# A nanobody against a putative bacterial transcriptional regulator

A leucine on one of the target's helices lies at the centre of this site, within reach of both CDR2 and CDR3 of the starting nanobody. The target is a putative transcriptional regulator from bacteria, possibly a single domain of a larger protein. All structures and outcomes here come from predictions of the interface, not from measurements.

Target: MSLLKNKYRDSNNFNQMIVDCLGCKWTVLLLENIALGTNRPGKLAKVADGLTTKVLNQCLKRMIDYEILEKRSFSEIPPRVEYYLTPFGLELYQLLLELKNVHKKYFVASVET

Starting nanobody: QVQLVESGGGVVQTGDSLMLSCTVSGHISSIKIVGWFRQTPRKQREFVAAIFWSNGNAIYGNSVKGRFTVSRDNAKNMVYLRMNSLKPEDTAVYFCAVSLRYIAQLANAEEYDYWGQGTQVTVSS

Predicted complex (target, then binder):
């Protein structure tokens, strides 16, 4: 793994991870798509309106820096790049689903008179 | 070793609902993920859904999202696939599968460690 991994393991780095990665409005959507096999940059750029290639690459880079994702490059012409959740990334994603369900419980599933 | 047995398959009509069960036994303490896959004779196994063993949260393939629900009964070591609004294209052999690890792709059948024998679901028009 990278030297960045050791740099981000203390409690202050956890808070920075939350801000940098989980504050991005497409983080959950990107992790879901990657977990399900939509993991090439060109396909990922099309998963949401308003998601530009520049913003996508910034989000992916931050998630790699925090070891939520890993990048795999394959020797093809043109080169093929794919993103994969790490074990940490998948475990984090399941917790994000829990948070989404908590939010839904209190703010989404209301019947109005 | 983990053993998986699917049940609840059958013949139903378009628009019907059906619930499949997966009974999980053996060395179940290491299970992380239970997946549902389906297969027709001429295609690779298609991911249907997965559930995280620890907390019961689930994720769904796009072709079944909104129609299918996965749940877990902790007391019975059972996983359920409730299939609503069934269509002829849902006709397949349905398999449950187990991963003992947090895997890189939930939809990749090759990452799952143990498989059931499958149960046939046939949806008539």
């Amino acid at each position: 793994m990278s030297l960045l991994k050791n740099k981000y393991r203390d409690s202050n780095n956890f808070n920075q991870m939350i801000v940098d990665c989980l504050g991005c409005k497409w983080t959950v959507l990107l992790l879901e798509n990657i977990a399900l096999g939509t993991n090439r940059p060109g396909k990922l750029a099309k998963v949401a309106d308003g998601l530009t290639t520049k913003v996508l690459n910034q989000c992916l880079k931050r998630m790699i820096d925090y070891e939520i994702l890993e990048k795999r490059s394959f020797s093809e012409i043109p080169p093929r790049v794919e993103y994969y959740l790490t074990p940490f990334g998948l475990e984090l994603y399941q917790l994000l689903l829990e948070l989404k369900n908590v939010h839904k419980k209190y703010f989404v599933a209301s019947v109005e008179t | 070793q983990v053993q998986l047995v699917e049940s609840g398959g059958g013949v139903v009509q378009t628009g019907d609902s059906l619930m499949l069960s997966c009974t999980v036994s053996g060395h179940i303490s290491s299970i992380k993920i239970v997946g549902w896959f389906r297969q027709t004779p001429r295609k690779q196994r298609e991911f249907v859904a997965a559930i995280f063993w620890s907390n019961g949260n689930a994720i769904y393939g796009n072709s079944v999202k909104g129609r299918f629900t996965v749940s877990r009964d902790n007391a019975k070591n059972m996983v359920y696939l409730r299939m609503n609004s069934l269509k002829p294209e849902d006709t397949a052999v349905y398999f449950c599968a187990v991963s003992l690890r947090y895997i890189a792709q939930l939809a990749n059948a090759e990452e799952y460690d143990y498989w059931g024998q499958g149960t046939q679901v046939t949806v008539s028009s």

Residues are numbered sequentially along each chain, without an antibody numbering scheme. The central leucine is target L90. At the start, the nanobody's CDR2 lies along the helical stretch from target L90 to N101, while CDR3 reaches from that stretch to target Y84, A35 and L36. The framework contributes too: binder F47 rests against target L36, and binder K65 forms a salt bridge with target E32.

Each round makes one or more substitutions in the nanobody and compares the result with the parent, the best design up to that point.

## Round 1: A104S

What happens when this CDR3 alanine gains a hydroxyl group?

Prediction: The modelled interaction gets stronger, and A104S is carried forward. Both alanine and serine sit against target Y84, so the contacts do not explain the gain. Serine stays small while adding some polarity, which may suit a position beside a target strand.

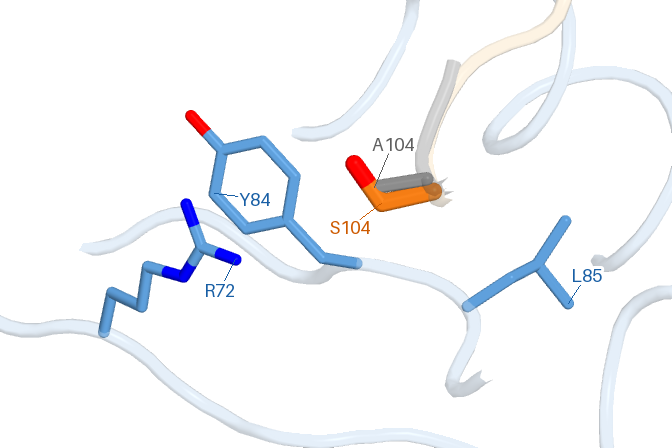
A104S is shown with the old side chain in gray, the new one in orange, and target R72, Y84 and L85 in blue. Throughout, dashed lines are the polar contacts of just the one model drawn; the text goes by what most predictions agree on, which may be fewer bonds.

## Round 2: S99A, Q105I and L106I

How does CDR3 respond to an alanine and two isoleucines introduced together?

Prediction: The combination is predicted to strengthen binding and becomes the parent. Q105 lay against target Y84, and I105 reaches target I34 as well, plausibly because a branched hydrocarbon suits these neighbours better than an amide. I106 keeps the leucine's contacts with target A35 and L90, including the backbone hydrogen bond to A35. Position 99 makes no lasting contact in either form.

Nearby, binder S104 gains a hydrogen bond to the backbone of target L85, and binder A107 gains a backbone-to-backbone bond with target A35. The loop appears better seated, though no single substitution can take the credit.

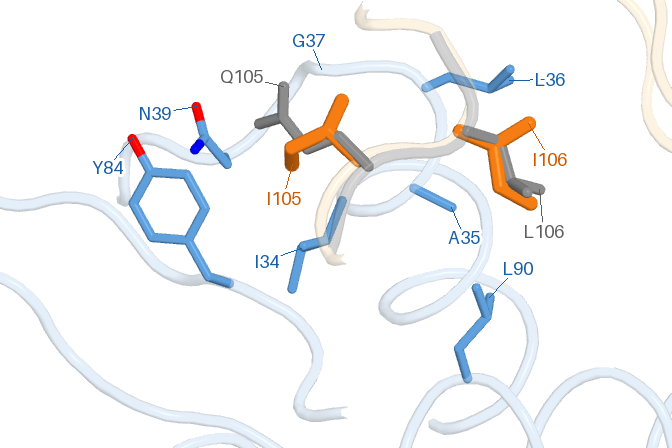
Q105I and L106I are shown among target I34, A35, L36, G37, N39, Y84 and L90.

## Round 3: G56S

What is the effect of giving this CDR2 glycine a side chain?

Prediction: G56S is predicted to be tolerated, with no clear gain, so the parent stays. Neither residue holds a contact with the target, and the loop seems able to do without glycine's flexibility here.

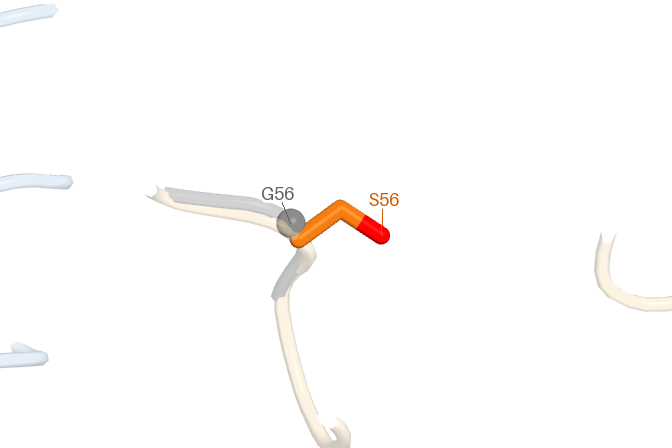
G56S is shown with no target residue near enough to draw.

## Round 4: N55Q

What follows from lengthening this CDR2 amide by one carbon?

Prediction: The modelled interaction gets weaker, and N55 is retained. The asparagine only grazes target Q94 and E98, whereas glutamine presses against Q94. Binder N57 gains hydrogen bonds to the side chain and backbone of Q94, but binder S54 loses its bond to that residue, and binder Y102 loses both its bond and its packing there. The longer side chain probably disturbs the polar groups already arranged around Q94.

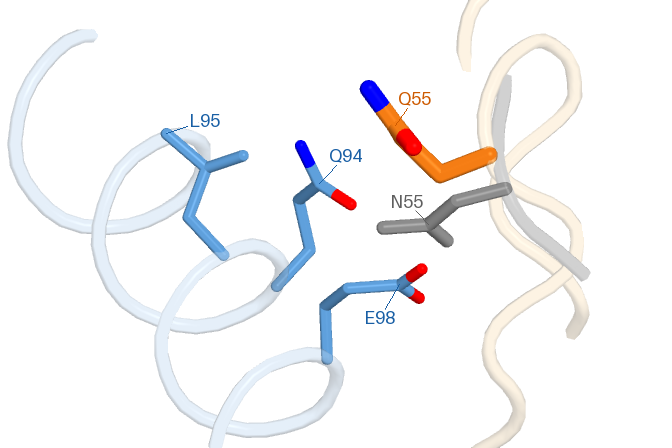
N55Q is shown beside target Q94, L95 and E98.

## Round 5: E110D

How does the design fare with a shorter acidic residue in CDR3?

Prediction: The modelled interaction is essentially unchanged, and the parent keeps E110. The negative charge is preserved, and neither side chain engages the target consistently.

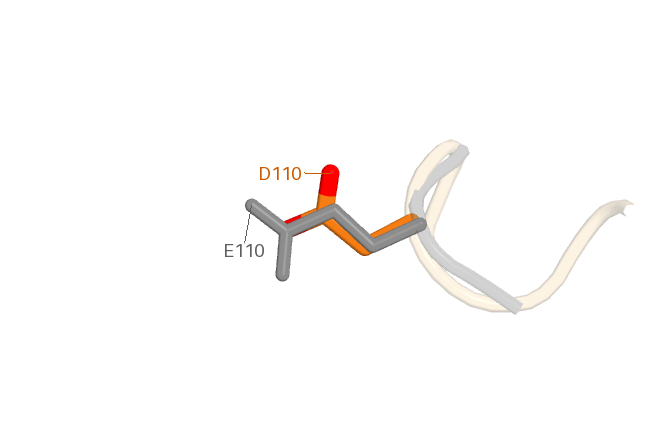
E110D is shown with no target residue within drawing range.

## Round 6: F52T, I105L and I106T

What do threonines in CDR2 and CDR3 do alongside a switch from isoleucine to leucine?

Prediction: This set is predicted to be severely damaging and is dropped. The variant has no reliable placement on the target, so its contacts cannot be read. In the parent, F52 covers target L90, Y93 and Q94, I105 meets target I34 and Y84, and I106 meets target A35 and L90. The smaller, more polar threonines could leave L90 poorly covered from both loops, but the three effects cannot be separated.

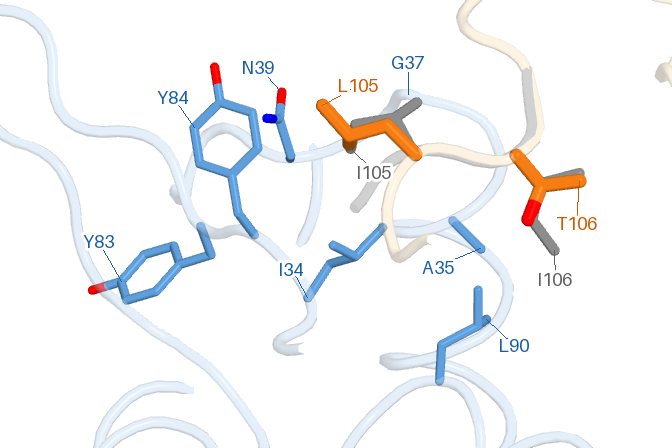
I105L and I106T are laid onto the parent's pose near target I34, A35, Y84 and L90.

## Round 7: F52I, N57S and I106L

What comes of isoleucine and serine in CDR2, with the original leucine restored in CDR3?

Prediction: Predicted binding weakens sharply, and the parent stands. No dependable binding arrangement emerges. The substitutions remove the F52 ring and shorten N57, which in the parent touches target L97 and hydrogen-bonds to target E98 and N101. Leucine at 106 was compatible with this site in the starting design, so the CDR2 changes are the likelier cause.

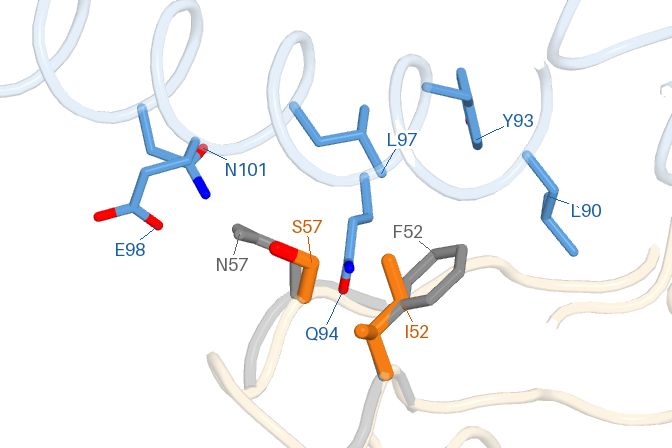
F52I and N57S are laid onto the parent's pose beside target L90, Y93, Q94, L97, E98 and N101.

## Round 8: F52L, Y102H and S104V

What is the result of placing leucine in CDR2 and histidine and valine in CDR3?

Prediction: The modelled interaction gets much weaker, and none of the three is kept. The variant's position on the target is too uncertain to interpret. In the parent, Y102 spans target P87, L90, E91 and Q94 and hydrogen-bonds to Q94, while S104 lies against target Y84 and bonds to the backbone of target L85. Histidine offers a smaller ring, valine adds bulk, and leucine lacks the flat face of F52. Any of these might contribute.

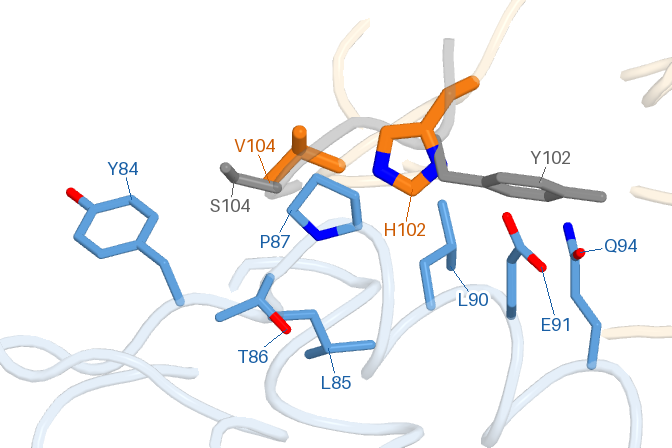
Y102H and S104V are shown with target Y84, L85, T86, P87, L90, E91 and Q94.

## Round 9: A107P

How does a proline behave at this point in CDR3?

Prediction: A107P is predicted to weaken binding, so alanine stays. Proline still touches target L36, but the backbone hydrogen bond with target A35 disappears. Binder S104 also loses its bond to target L85, binder I105 its contact with target I34, and binder I106 its packing against A35. Proline has no backbone NH to donate and restricts the chain's shape, which probably unsettles this whole segment.

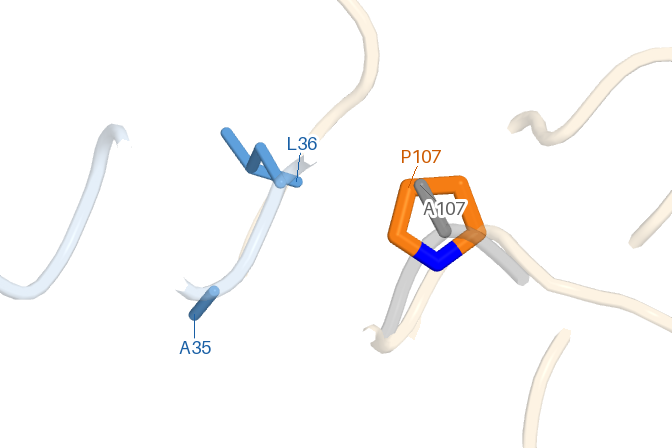
A107P is shown next to target A35 and L36.

## Round 10: F52S

What happens when serine replaces this CDR2 phenylalanine and nothing else changes?

Prediction: On its own, F52S is predicted to be highly damaging, and the parent is retained. The ring that lay across target L90, Y93 and Q94 is gone, and the nanobody no longer settles convincingly on the target. Threonine, isoleucine and leucine at this position accompanied similar losses, although always with other substitutions. Together, these results suggest that this helix face needs a broad aromatic side chain.

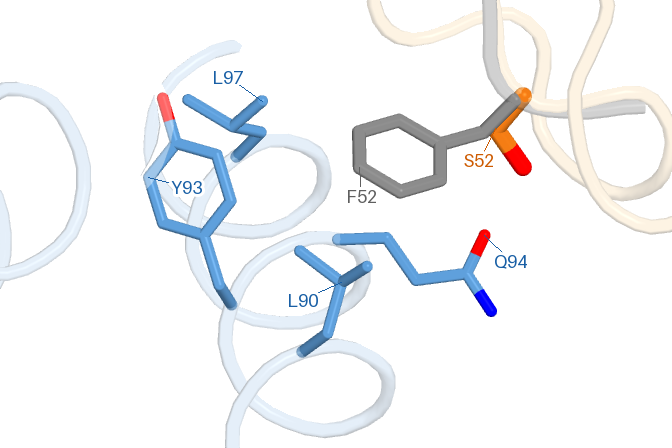
F52S is laid onto the parent's pose by target L90, Y93, Q94 and L97.

## Round 11: R101G

What does exchanging a long, charged CDR3 side chain for glycine do?

Prediction: R101G is predicted to be advantageous and joins the parent. Neither residue has a persistent target contact, but the interface shifts. Binder F52 now reaches target L97, and binder N55 both touches and hydrogen-bonds to target Q94. Binder Y102 gives up its contacts with target E91 and Q94, including the hydrogen bond. The effect is probably indirect: glycine may free the neighbouring tyrosine to move and let CDR2 settle closer to the helix.

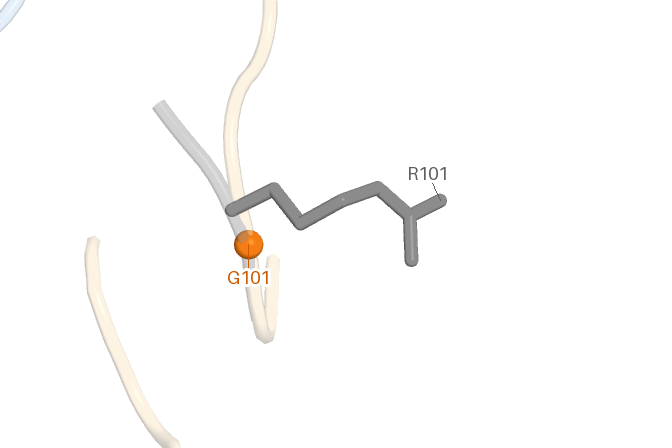
R101G is shown with no target residue close enough to include.

## Round 12: E110D

How does aspartate at 110 fare in a parent that carries G101?

Prediction: It is again predicted to be tolerated without benefit, and E110 remains. Neither acid makes regular contact with the target, and their difference in length seems unimportant in both backgrounds.

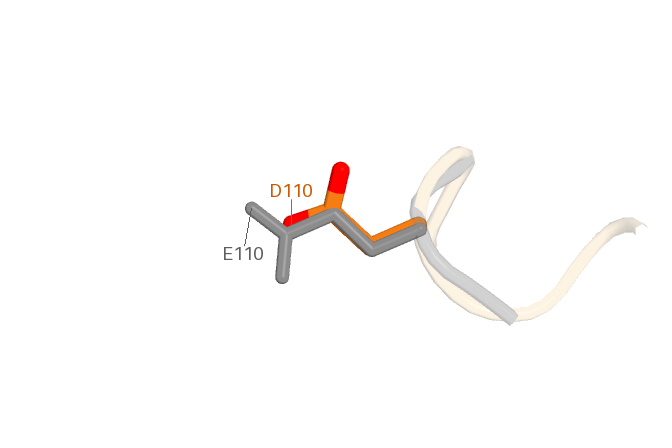
E110D is shown with no target residue nearby to draw.

## Round 13: I105Y

What is the effect of an aromatic ring at this CDR3 position?

Prediction: The modelled interaction weakens, so I105 is kept. Isoleucine fits against target I34, N39 and Y84. Tyrosine holds on to Y84 but exchanges the other contacts for target A35 and G37. A new hydrogen bond from binder N55 to target E98 does not make up the difference. The ring may be too large to occupy the space beside I34.

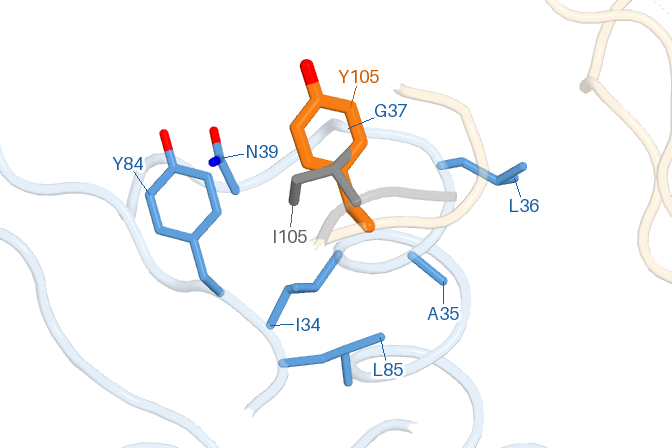
I105Y is shown among target I34, A35, L36, G37, N39, Y84 and L85.

## Round 14: N108D

What follows when this CDR3 amide becomes an acid?

Prediction: Predicted binding holds about level, and the parent keeps N108. Neither residue maintains contact with the target, so the added charge has no evident partner there.

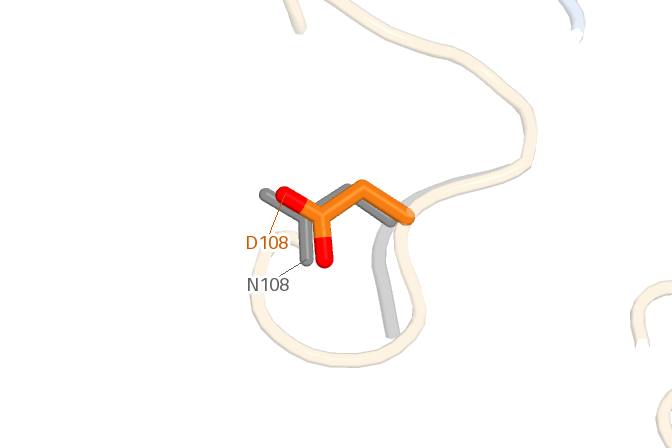
N108D is shown with no target residue in drawing range.

## Round 15: I31V

How does the design respond to trimming one carbon from this CDR1 isoleucine?

Prediction: I31V makes no clear difference to the modelled interaction and is not adopted. Both residues are branched and hydrophobic, and neither forms a stable contact with the target.

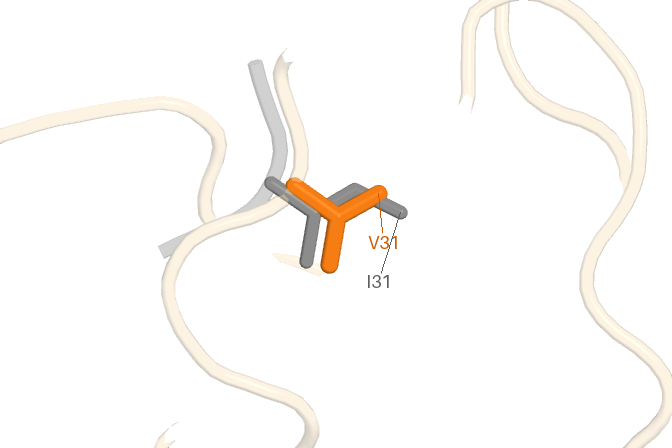
I31V is shown with no target residue close enough to appear.

## Round 16: N57L

What happens when leucine replaces this CDR2 asparagine?

Prediction: N57L is predicted to be tolerated but brings no improvement, so N57 stays. Leucine preserves the packing against target L97 and E98 while losing the hydrogen bonds to target E98 and N101. Those bonds may contribute little on balance, or the more hydrophobic contact may offset their loss.

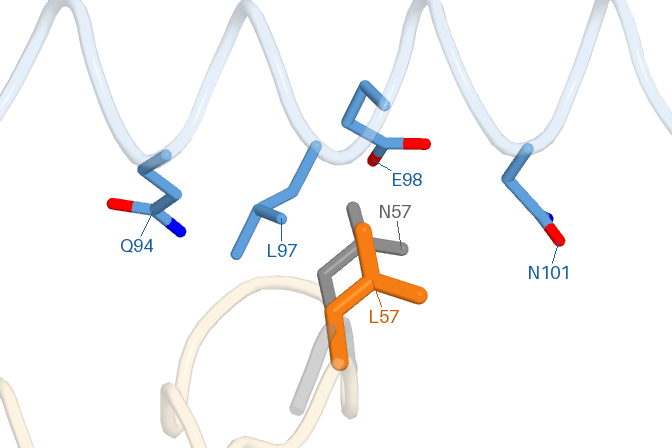
N57L is shown beside target Q94, L97, E98 and N101.

## The resulting design

The best design is the parent from round 11, carrying S99A, R101G, A104S, Q105I and L106I. Its interface is modelled with confidence, and its predicted binding is much stronger than that of the starting nanobody.

Final nanobody: QVQLVESGGGVVQTGDSLMLSCTVSGHISSIKIVGWFRQTPRKQREFVAAIFWSNGNAIYGNSVKGRFTVSRDNAKNMVYLRMNSLKPEDTAVYFCAVALGYISIIANAEEYDYWGQGTQVTVSS

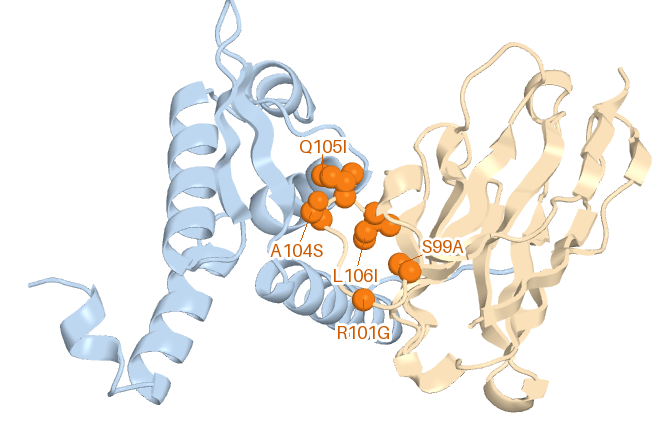
The final complex is shown with the target in pale blue, the nanobody in pale orange, and side chains that differ from the start as orange spheres.

## What this target wants from a binder

The predictions favor broad coverage of target L90, which in the final design is surrounded by binder K32, I33, F52, Y102 and I106. The clearest requirement is at binder 52, where phenylalanine also reaches target Q94 and L97. Binder Y102 covers target L85 through P87, though it is never tested alone. Binder F47 and I59 meet target L36, and the salt bridge from binder K65 to target E32 persists.

In CDR3, the models favor a small serine at 104, isoleucines at 105 and 106 (introduced together), and alanine at 107. This segment lies against target I34 and Y84 and forms backbone hydrogen bonds with target A35 and L85. Glycine is preferred to arginine at binder 101, despite making no direct contact. In CDR2, the short polar side chains of S54 and N55 suit target Q94, while position 57 accepts either asparagine or leucine.

The predictions argue against losing the ring at binder 52, lengthening 55 to glutamine, enlarging 105 to tyrosine, or placing proline at 107. Modest substitutions at binder 31, 56, 108 and 110 leave predicted binding about the same.